# Swapping side chains on a minibinder for an ArsR family regulator

How does a small helical protein settle onto a surface that is both greasy and highly charged? The target, an ArsR family transcriptional regulator from Micrococcales, offers a site where valine, leucine, proline and tyrosine sit among serines and many arginines. Covering nonpolar groups is generally favorable, but each polar group that loses its water needs a partner in return.

Target sequence: MTDDVPAGLVMSDVKAELFKAMGHPARIQLLEMLADGPVAVSTLRQNTGLEPSNLSQHLGVLRRQRLIVPARRDGRLFYELACPGVSALLGDARSLLGTLLRTASLPLPLSAADREDAIR

Starting minibinder: SRREELAYDFEILLELARNGDPSDRPRTLRLLEEVLAELADVAGPEDEELIRRFRARYDAARAA

Every structure and binding effect here is computed rather than measured, and may be mistaken. Each variant carries swaps made on the baseline, meaning the best design so far, and is compared with it. The first baseline is the starting design, which has no reliably modelled position on the target, so its residues have no contacts to report.

## R2K

Binder R2, in the first helix, becomes lysine. Predicted affinity decreases. The swap keeps the positive charge on a smaller end group, but no dependable complex emerges to explain the loss.

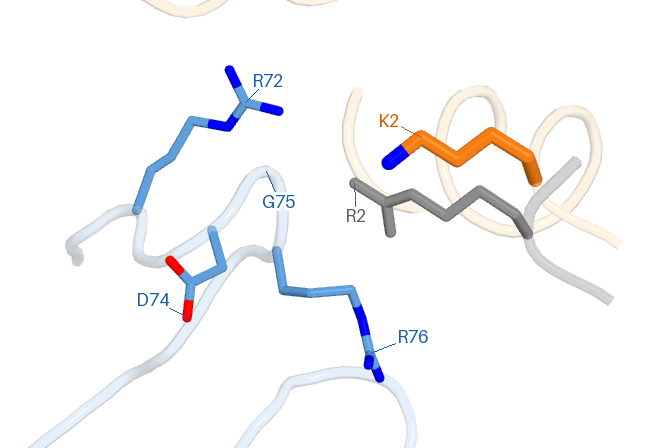
R2K near target R72, D74, G75 and R76, with the old side chain in gray, the new one in orange and target residues in blue. Each close-up shows one of several predicted models, with close polar atoms joined by dashes; the text goes by what most predictions agree on, which may be fewer bonds.

## E15T + E34Q

Two binder glutamates turn neutral: E15 in the first helix becomes threonine, and E34 in the second becomes glutamine. The pair lowers predicted affinity. The binder's placement stays uncertain, and neither swap can be blamed alone.

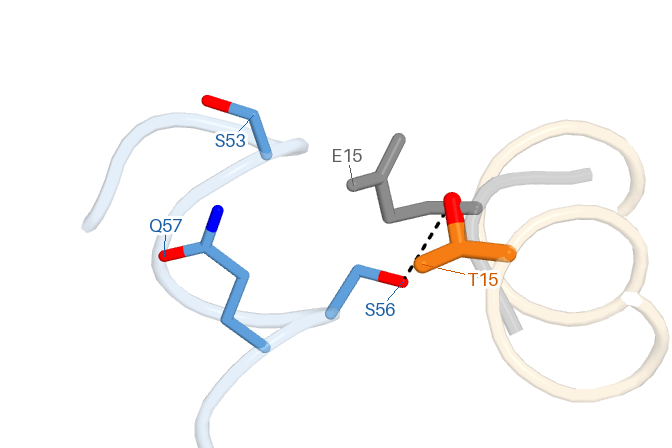
E15T beside target S53, S56 and Q57.

## L13D + E15D

Aspartate replaces both L13 and E15 in the binder's first helix. Predicted affinity falls, with no trustworthy contacts to inspect. Aspartate suits helices less well than either original residue, so a less stable helix is one possible cause.

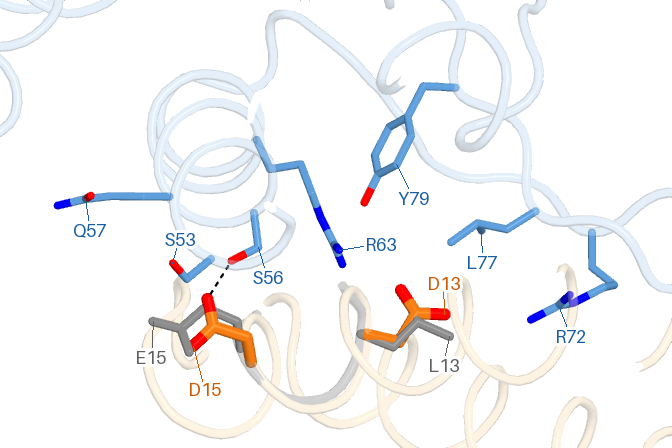
L13D and E15D, with target residues including S56, R63, L77 and Y79.

## R27W

In the binder's second helix, positively charged R27 gives way to a large aromatic tryptophan. Predicted affinity is essentially unchanged. The complex is still ill defined, and the swap is not kept.

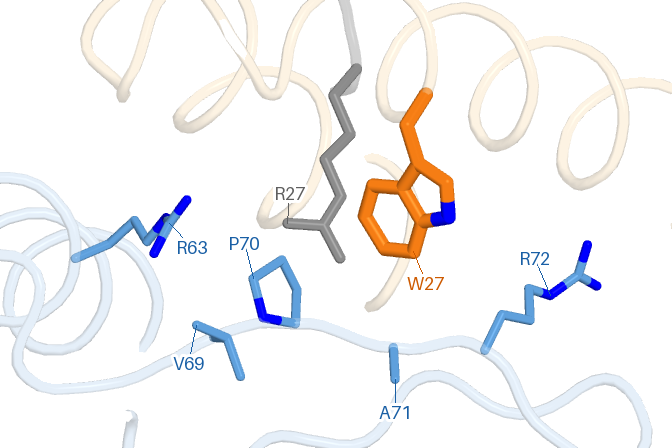
R27W near target R63, V69, P70, A71 and R72.

## D21W

Binder D21, in the loop after the first helix, trades its short acidic side chain for tryptophan. The result is a decrease in predicted affinity. No reliable interface appears, though aspartate often stabilizes turns and the loop may miss it.

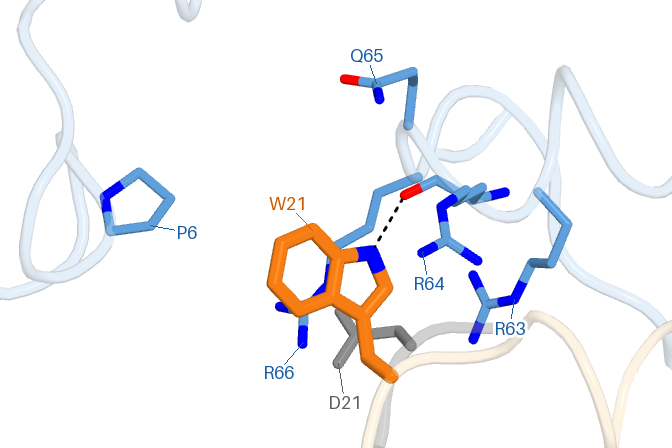
D21W near target R63, R64, Q65 and R66, with the old binder laid onto the new pose.

## E5Y + R27W

This variant puts tyrosine at E5 in the binder's first helix and tryptophan at R27 in the second. Predicted affinity decreases, and the docking remains unresolved. Since R27W alone makes little difference, suspicion falls on E5Y or on the combination.

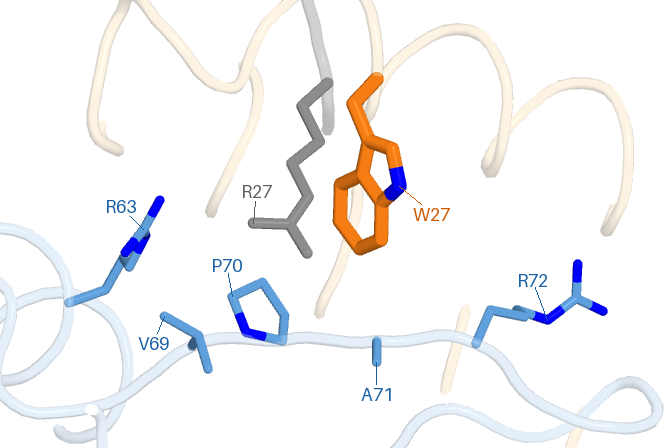
The R27W swap of this pair, with target R63 and V69 through R72.

## L13V

Binder L13 becomes valine, still hydrophobic but shorter and branched closer to the backbone. Predicted affinity goes down. Reduced reach or a weaker preference for helices could matter, but there is no settled complex to check either idea against.

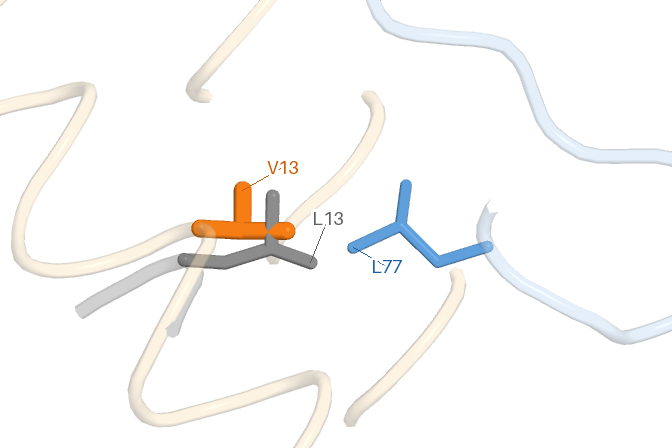
L13V beside target L77.

## R2H

Histidine replaces binder R2, exchanging a long cation for a compact, mostly neutral ring. As with lysine, predicted affinity decreases. Both results suggest a preference for arginine itself, although the binder's uncertain placement hides the reason.

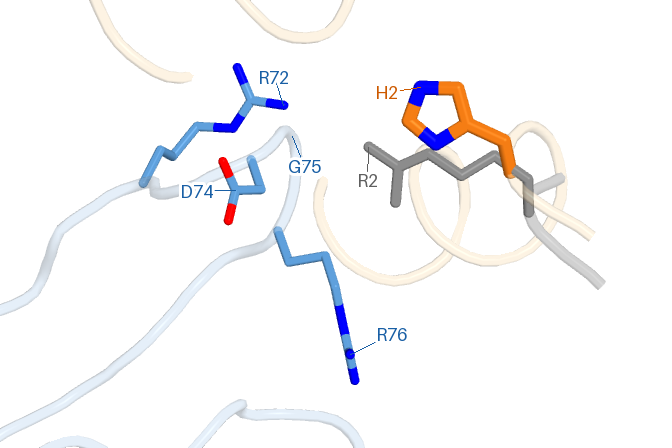
R2H near target R72, D74, G75 and R76.

## Y8W + E15Y

The binder's first helix gains aromatic bulk, with tryptophan for Y8 and tyrosine for E15. This variant has lower predicted affinity. The added ring surface produces no convincing interface, and the two effects cannot be separated.

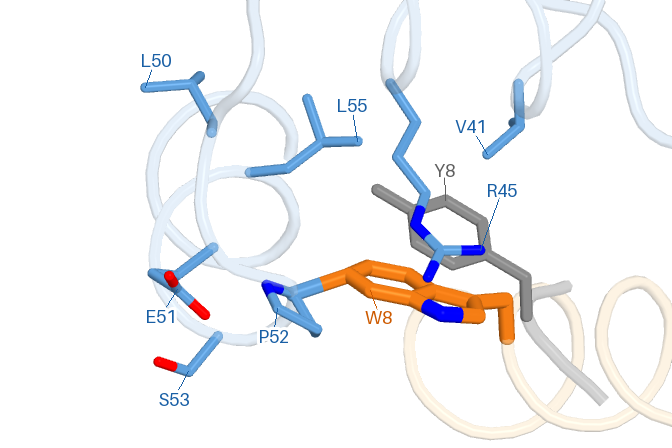
Y8W among target residues including V41, R45, P52 and L55.

## Y8D + R27D

Binder Y8 and R27 both become aspartate, making the design considerably more negative. Predicted affinity drops, again without a defined binding mode. Simply adding negative charge does not appear to be enough, even opposite so many arginines.

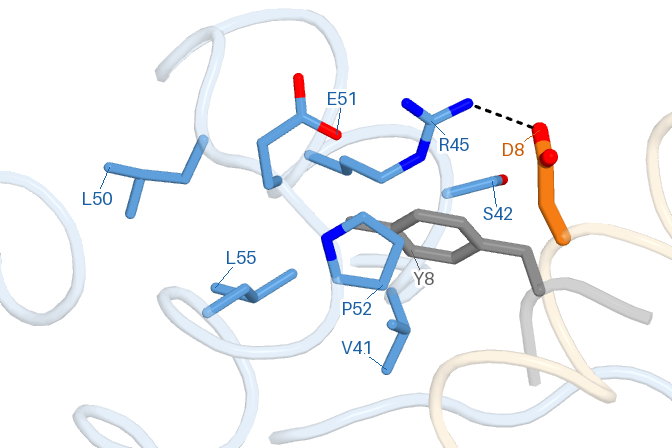
Y8D with target residues including V41, S42, R45 and P52.

## S23A

Binder S23, at the start of the second helix, loses its hydroxyl to become alanine. Predicted affinity holds about level. There are no dependable contacts to interpret, and the starting design remains the baseline.

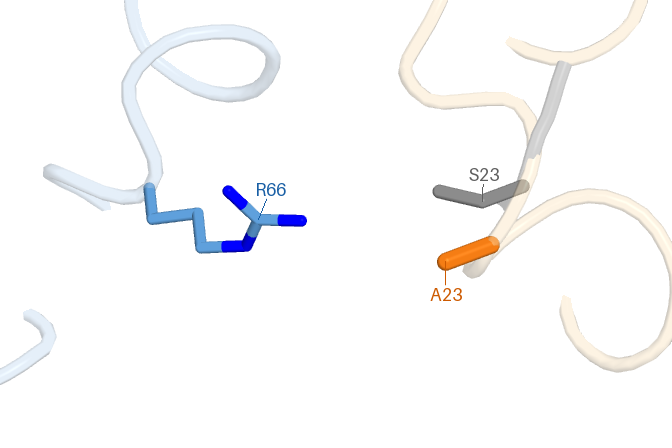
S23A beside target R66.

## L13I + E15D

Two conservative swaps share the binder's first helix: L13 becomes its isomer isoleucine, and E15 shortens to aspartate. Together they decrease predicted affinity. The complex stays uncertain, but both newcomers favor helices less than the residues they replace, which may contribute.

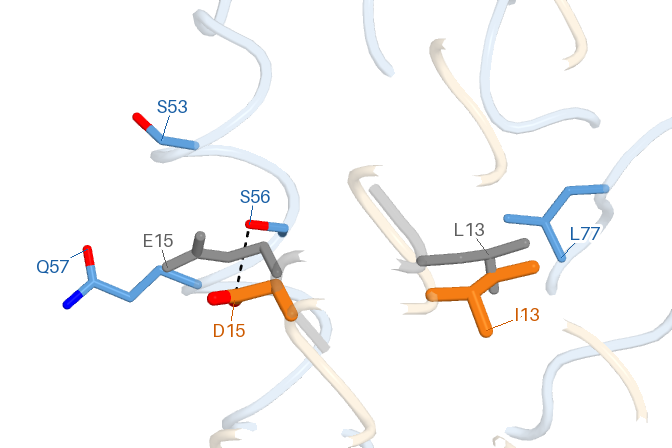
L13I and E15D near target S53, S56, Q57 and L77.

## E15N

Binder E15 becomes asparagine, a shorter side chain ending in a neutral amide. Predicted affinity increases sharply, and this variant becomes the baseline.

The binder now takes a well-defined position, with N15 resting against target S56 and hydrogen bonding to it. A plausible reading is that an amide, which can both donate and accept hydrogen bonds, fits this spot without the cost of stripping water from a carboxylate. Shortness or neutrality alone may not suffice, since the aspartate, threonine and tyrosine variants all lose ground, though each carries a second swap.

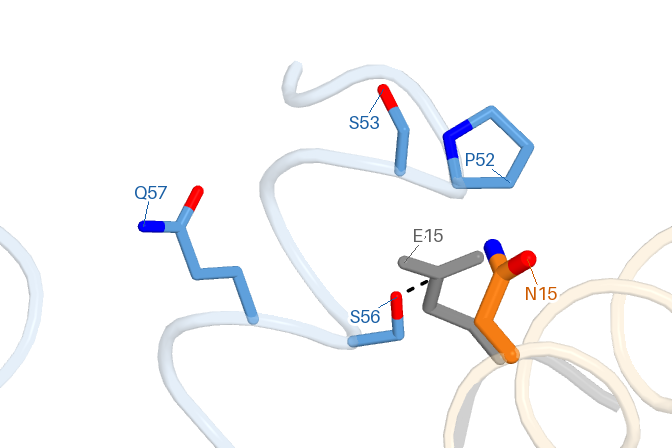
E15N with target P52, S53, S56 and Q57.

## Y8W

With N15 in place, binder Y8 becomes tryptophan. The tyrosine lies against target V41, R45, P52 and L55, and hydrogen bonds to the backbone of target L50.

Predicted affinity decreases steeply, and the binder no longer docks in a reliable way. The fused rings may be too large, or the wrong shape, for the space between these target residues. That would also fit the earlier Y8W + E15Y result.

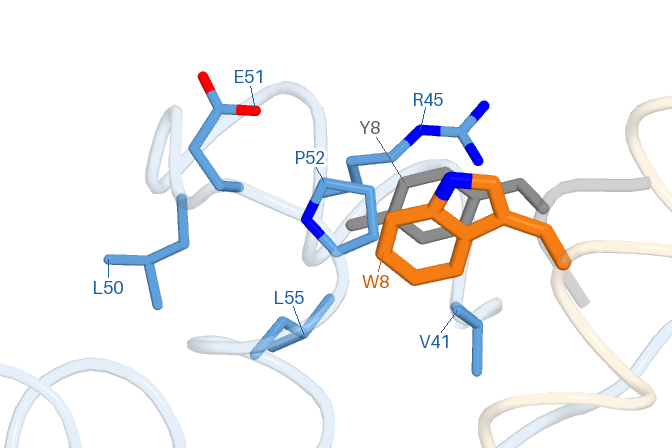
Y8W near target V41, R45, L50, E51, P52 and L55.

## E11M + N15S

In the binder's first helix, E11 becomes methionine and N15 becomes serine. In the baseline, E11 touches target P52, while N15 makes its hydrogen bond to target S56.

A large decrease in predicted affinity follows, along with loss of the defined complex. Serine may be too short to reproduce the asparagine's interaction. Methionine also changes the chemistry beside P52, however, so either swap could be responsible.

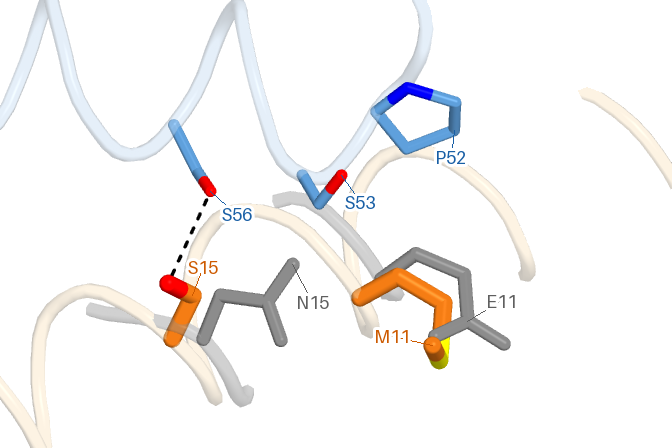
E11M and N15S beside target P52, S53 and S56.

## D24W

Tryptophan replaces D24, near the start of the binder's second helix. The aspartate sits against target R63 and forms a salt bridge with it.

Predicted affinity falls far below the baseline, and the binder's placement becomes uncertain. Tryptophan can stack against arginine, but it cannot supply an opposite charge. The lost ion pair, perhaps compounded by the added bulk, is the likely cause.

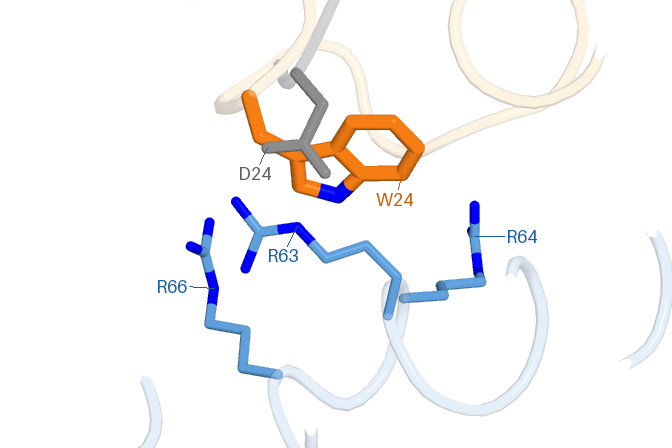
D24W near target R63, R64 and R66.

## Y8L + R27E

Binder Y8 becomes leucine, and binder R27 becomes glutamate. Y8 contacts target V41, R45, P52 and L55 and bonds to the L50 backbone. R27 hydrogen bonds to the backbone of target P70, while lying close to the like charge of target R63.

Predicted affinity increases, and both swaps join N15 in the baseline. L8 nestles against target V41, S42, R45 and P52, and binder I12 gains contact with V41. E27 has no consistent partner on the target.

Leucine may fit this nonpolar patch more comfortably than a ring, while glutamate may help by ending the repulsion with R63. Neither is tested alone, but the pair comes out ahead despite losing the old backbone hydrogen bonds. Y8D + R27D makes a similar charge reversal on the starting design and loses, possibly because it also puts a charge at position 8.

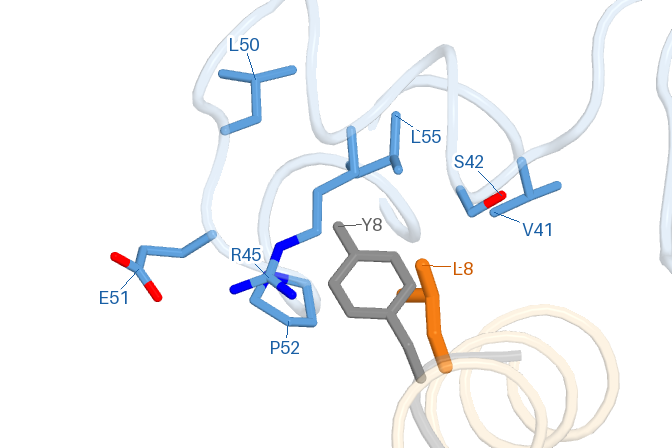
Y8L among target residues including V41, S42, R45, P52 and L55.

## D24L + E38H

Two acids in the binder's second helix change, D24 to leucine and E38 to histidine. In the current baseline, D24 forms salt bridges with target R63 and R66, and E38 pairs with target R72.

The variant shows a large decrease in predicted affinity. L24 still touches R63 and H38 meets target G75, but the salt bridges from both positions are gone. Other contacts shift too. Binder I12 gains contact with target P52 and a backbone hydrogen bond to S56, and binder D21 meets target R64. Binder R2 and E5 lose their hydrogen bonds to target G75 and S42, respectively, and R2 is no longer close to target R72.

The new contacts apparently cannot make up for the lost charge pairs. This agrees with D24W, although E38H may share the blame here.

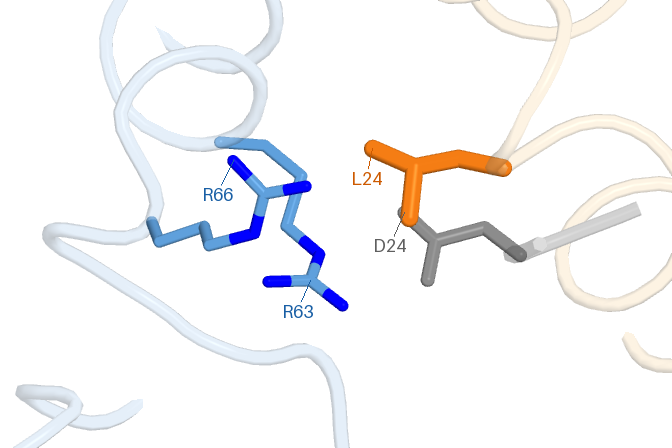
D24L beside target R63 and R66.

## I12V + E38D

Each of these swaps trims one carbon from a binder side chain. I12, in the first helix, touches target V41, L55, S56, L59, L77 and Y79. E38 holds its salt bridge with target R72.

Predicted affinity increases, and both swaps are kept. V12 remains against S56, L59, L77 and Y79 but no longer reaches V41 or L55. D38 preserves the bridge to R72, and binder E34 now also lies against that arginine.

The smaller side chains may let the helices seat more comfortably while preserving each position's chemistry. The contacts do not reveal which swap matters more.

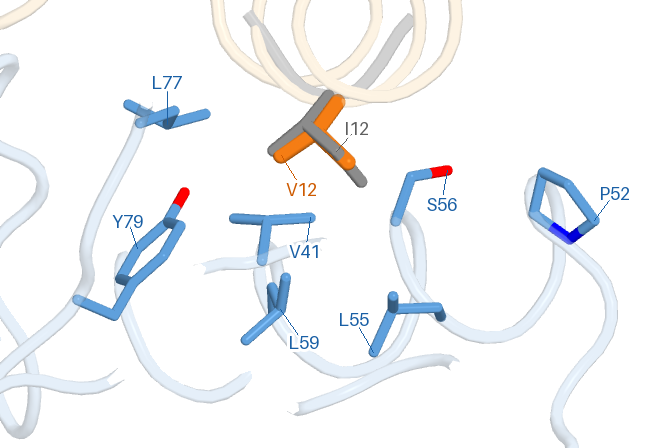
I12V with target V41, P52, L55, S56, L59, L77 and Y79.

## Y8L + I12V + E15N + R27E + E38D

The best design overall carries these five swaps, and its predicted affinity is far higher than that of the starting design.

Final sequence: SRREELALDFEVLLNLARNGDPSDRPETLRLLEEVLADLADVAGPEDEELIRRFRARYDAARAA

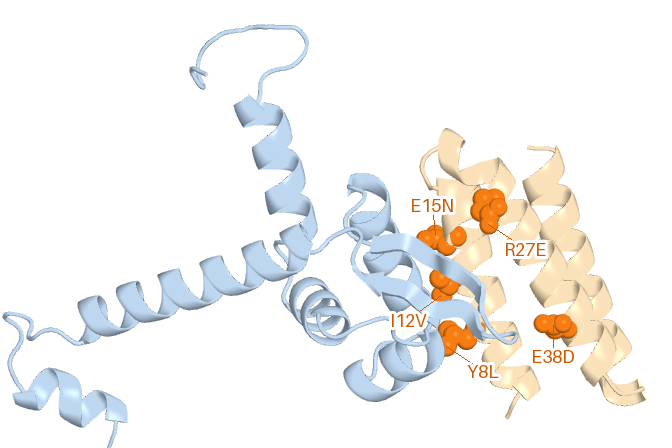
The whole final complex, with the target in pale blue, the binder in pale orange and the side chains that differ from the start as orange spheres.

## What this target wants

Along the binder's first helix, the predictions favor modestly sized aliphatic side chains. L8 covers the patch around target V41 and P52, V12 meets target L59, L77 and Y79, and L13 also leans on L77. Beside them, position 15 favors a small neutral amide, which in the final model hydrogen bonds to the backbone of target S56. E15N is the only swap that raises predicted affinity on its own.

Around this core, the predictions favor acids placed opposite particular arginines. Binder E5 pairs with target R76, D21 with R66, D24 with R63 and R66, and both E34 and D38 with R72. Binder R2 and D9 add hydrogen bonds to the target backbone at G75 and L77.

The modelled results argue against tryptophan at binder position 8, a hydrophobic replacement for D24, and glutamate at position 15. More tentatively, they discourage a positive charge at position 27, next to target R63. The design they favor combines a compact nonpolar center, a neutral partner for target S56, and negative charges where the target's arginines can reach them.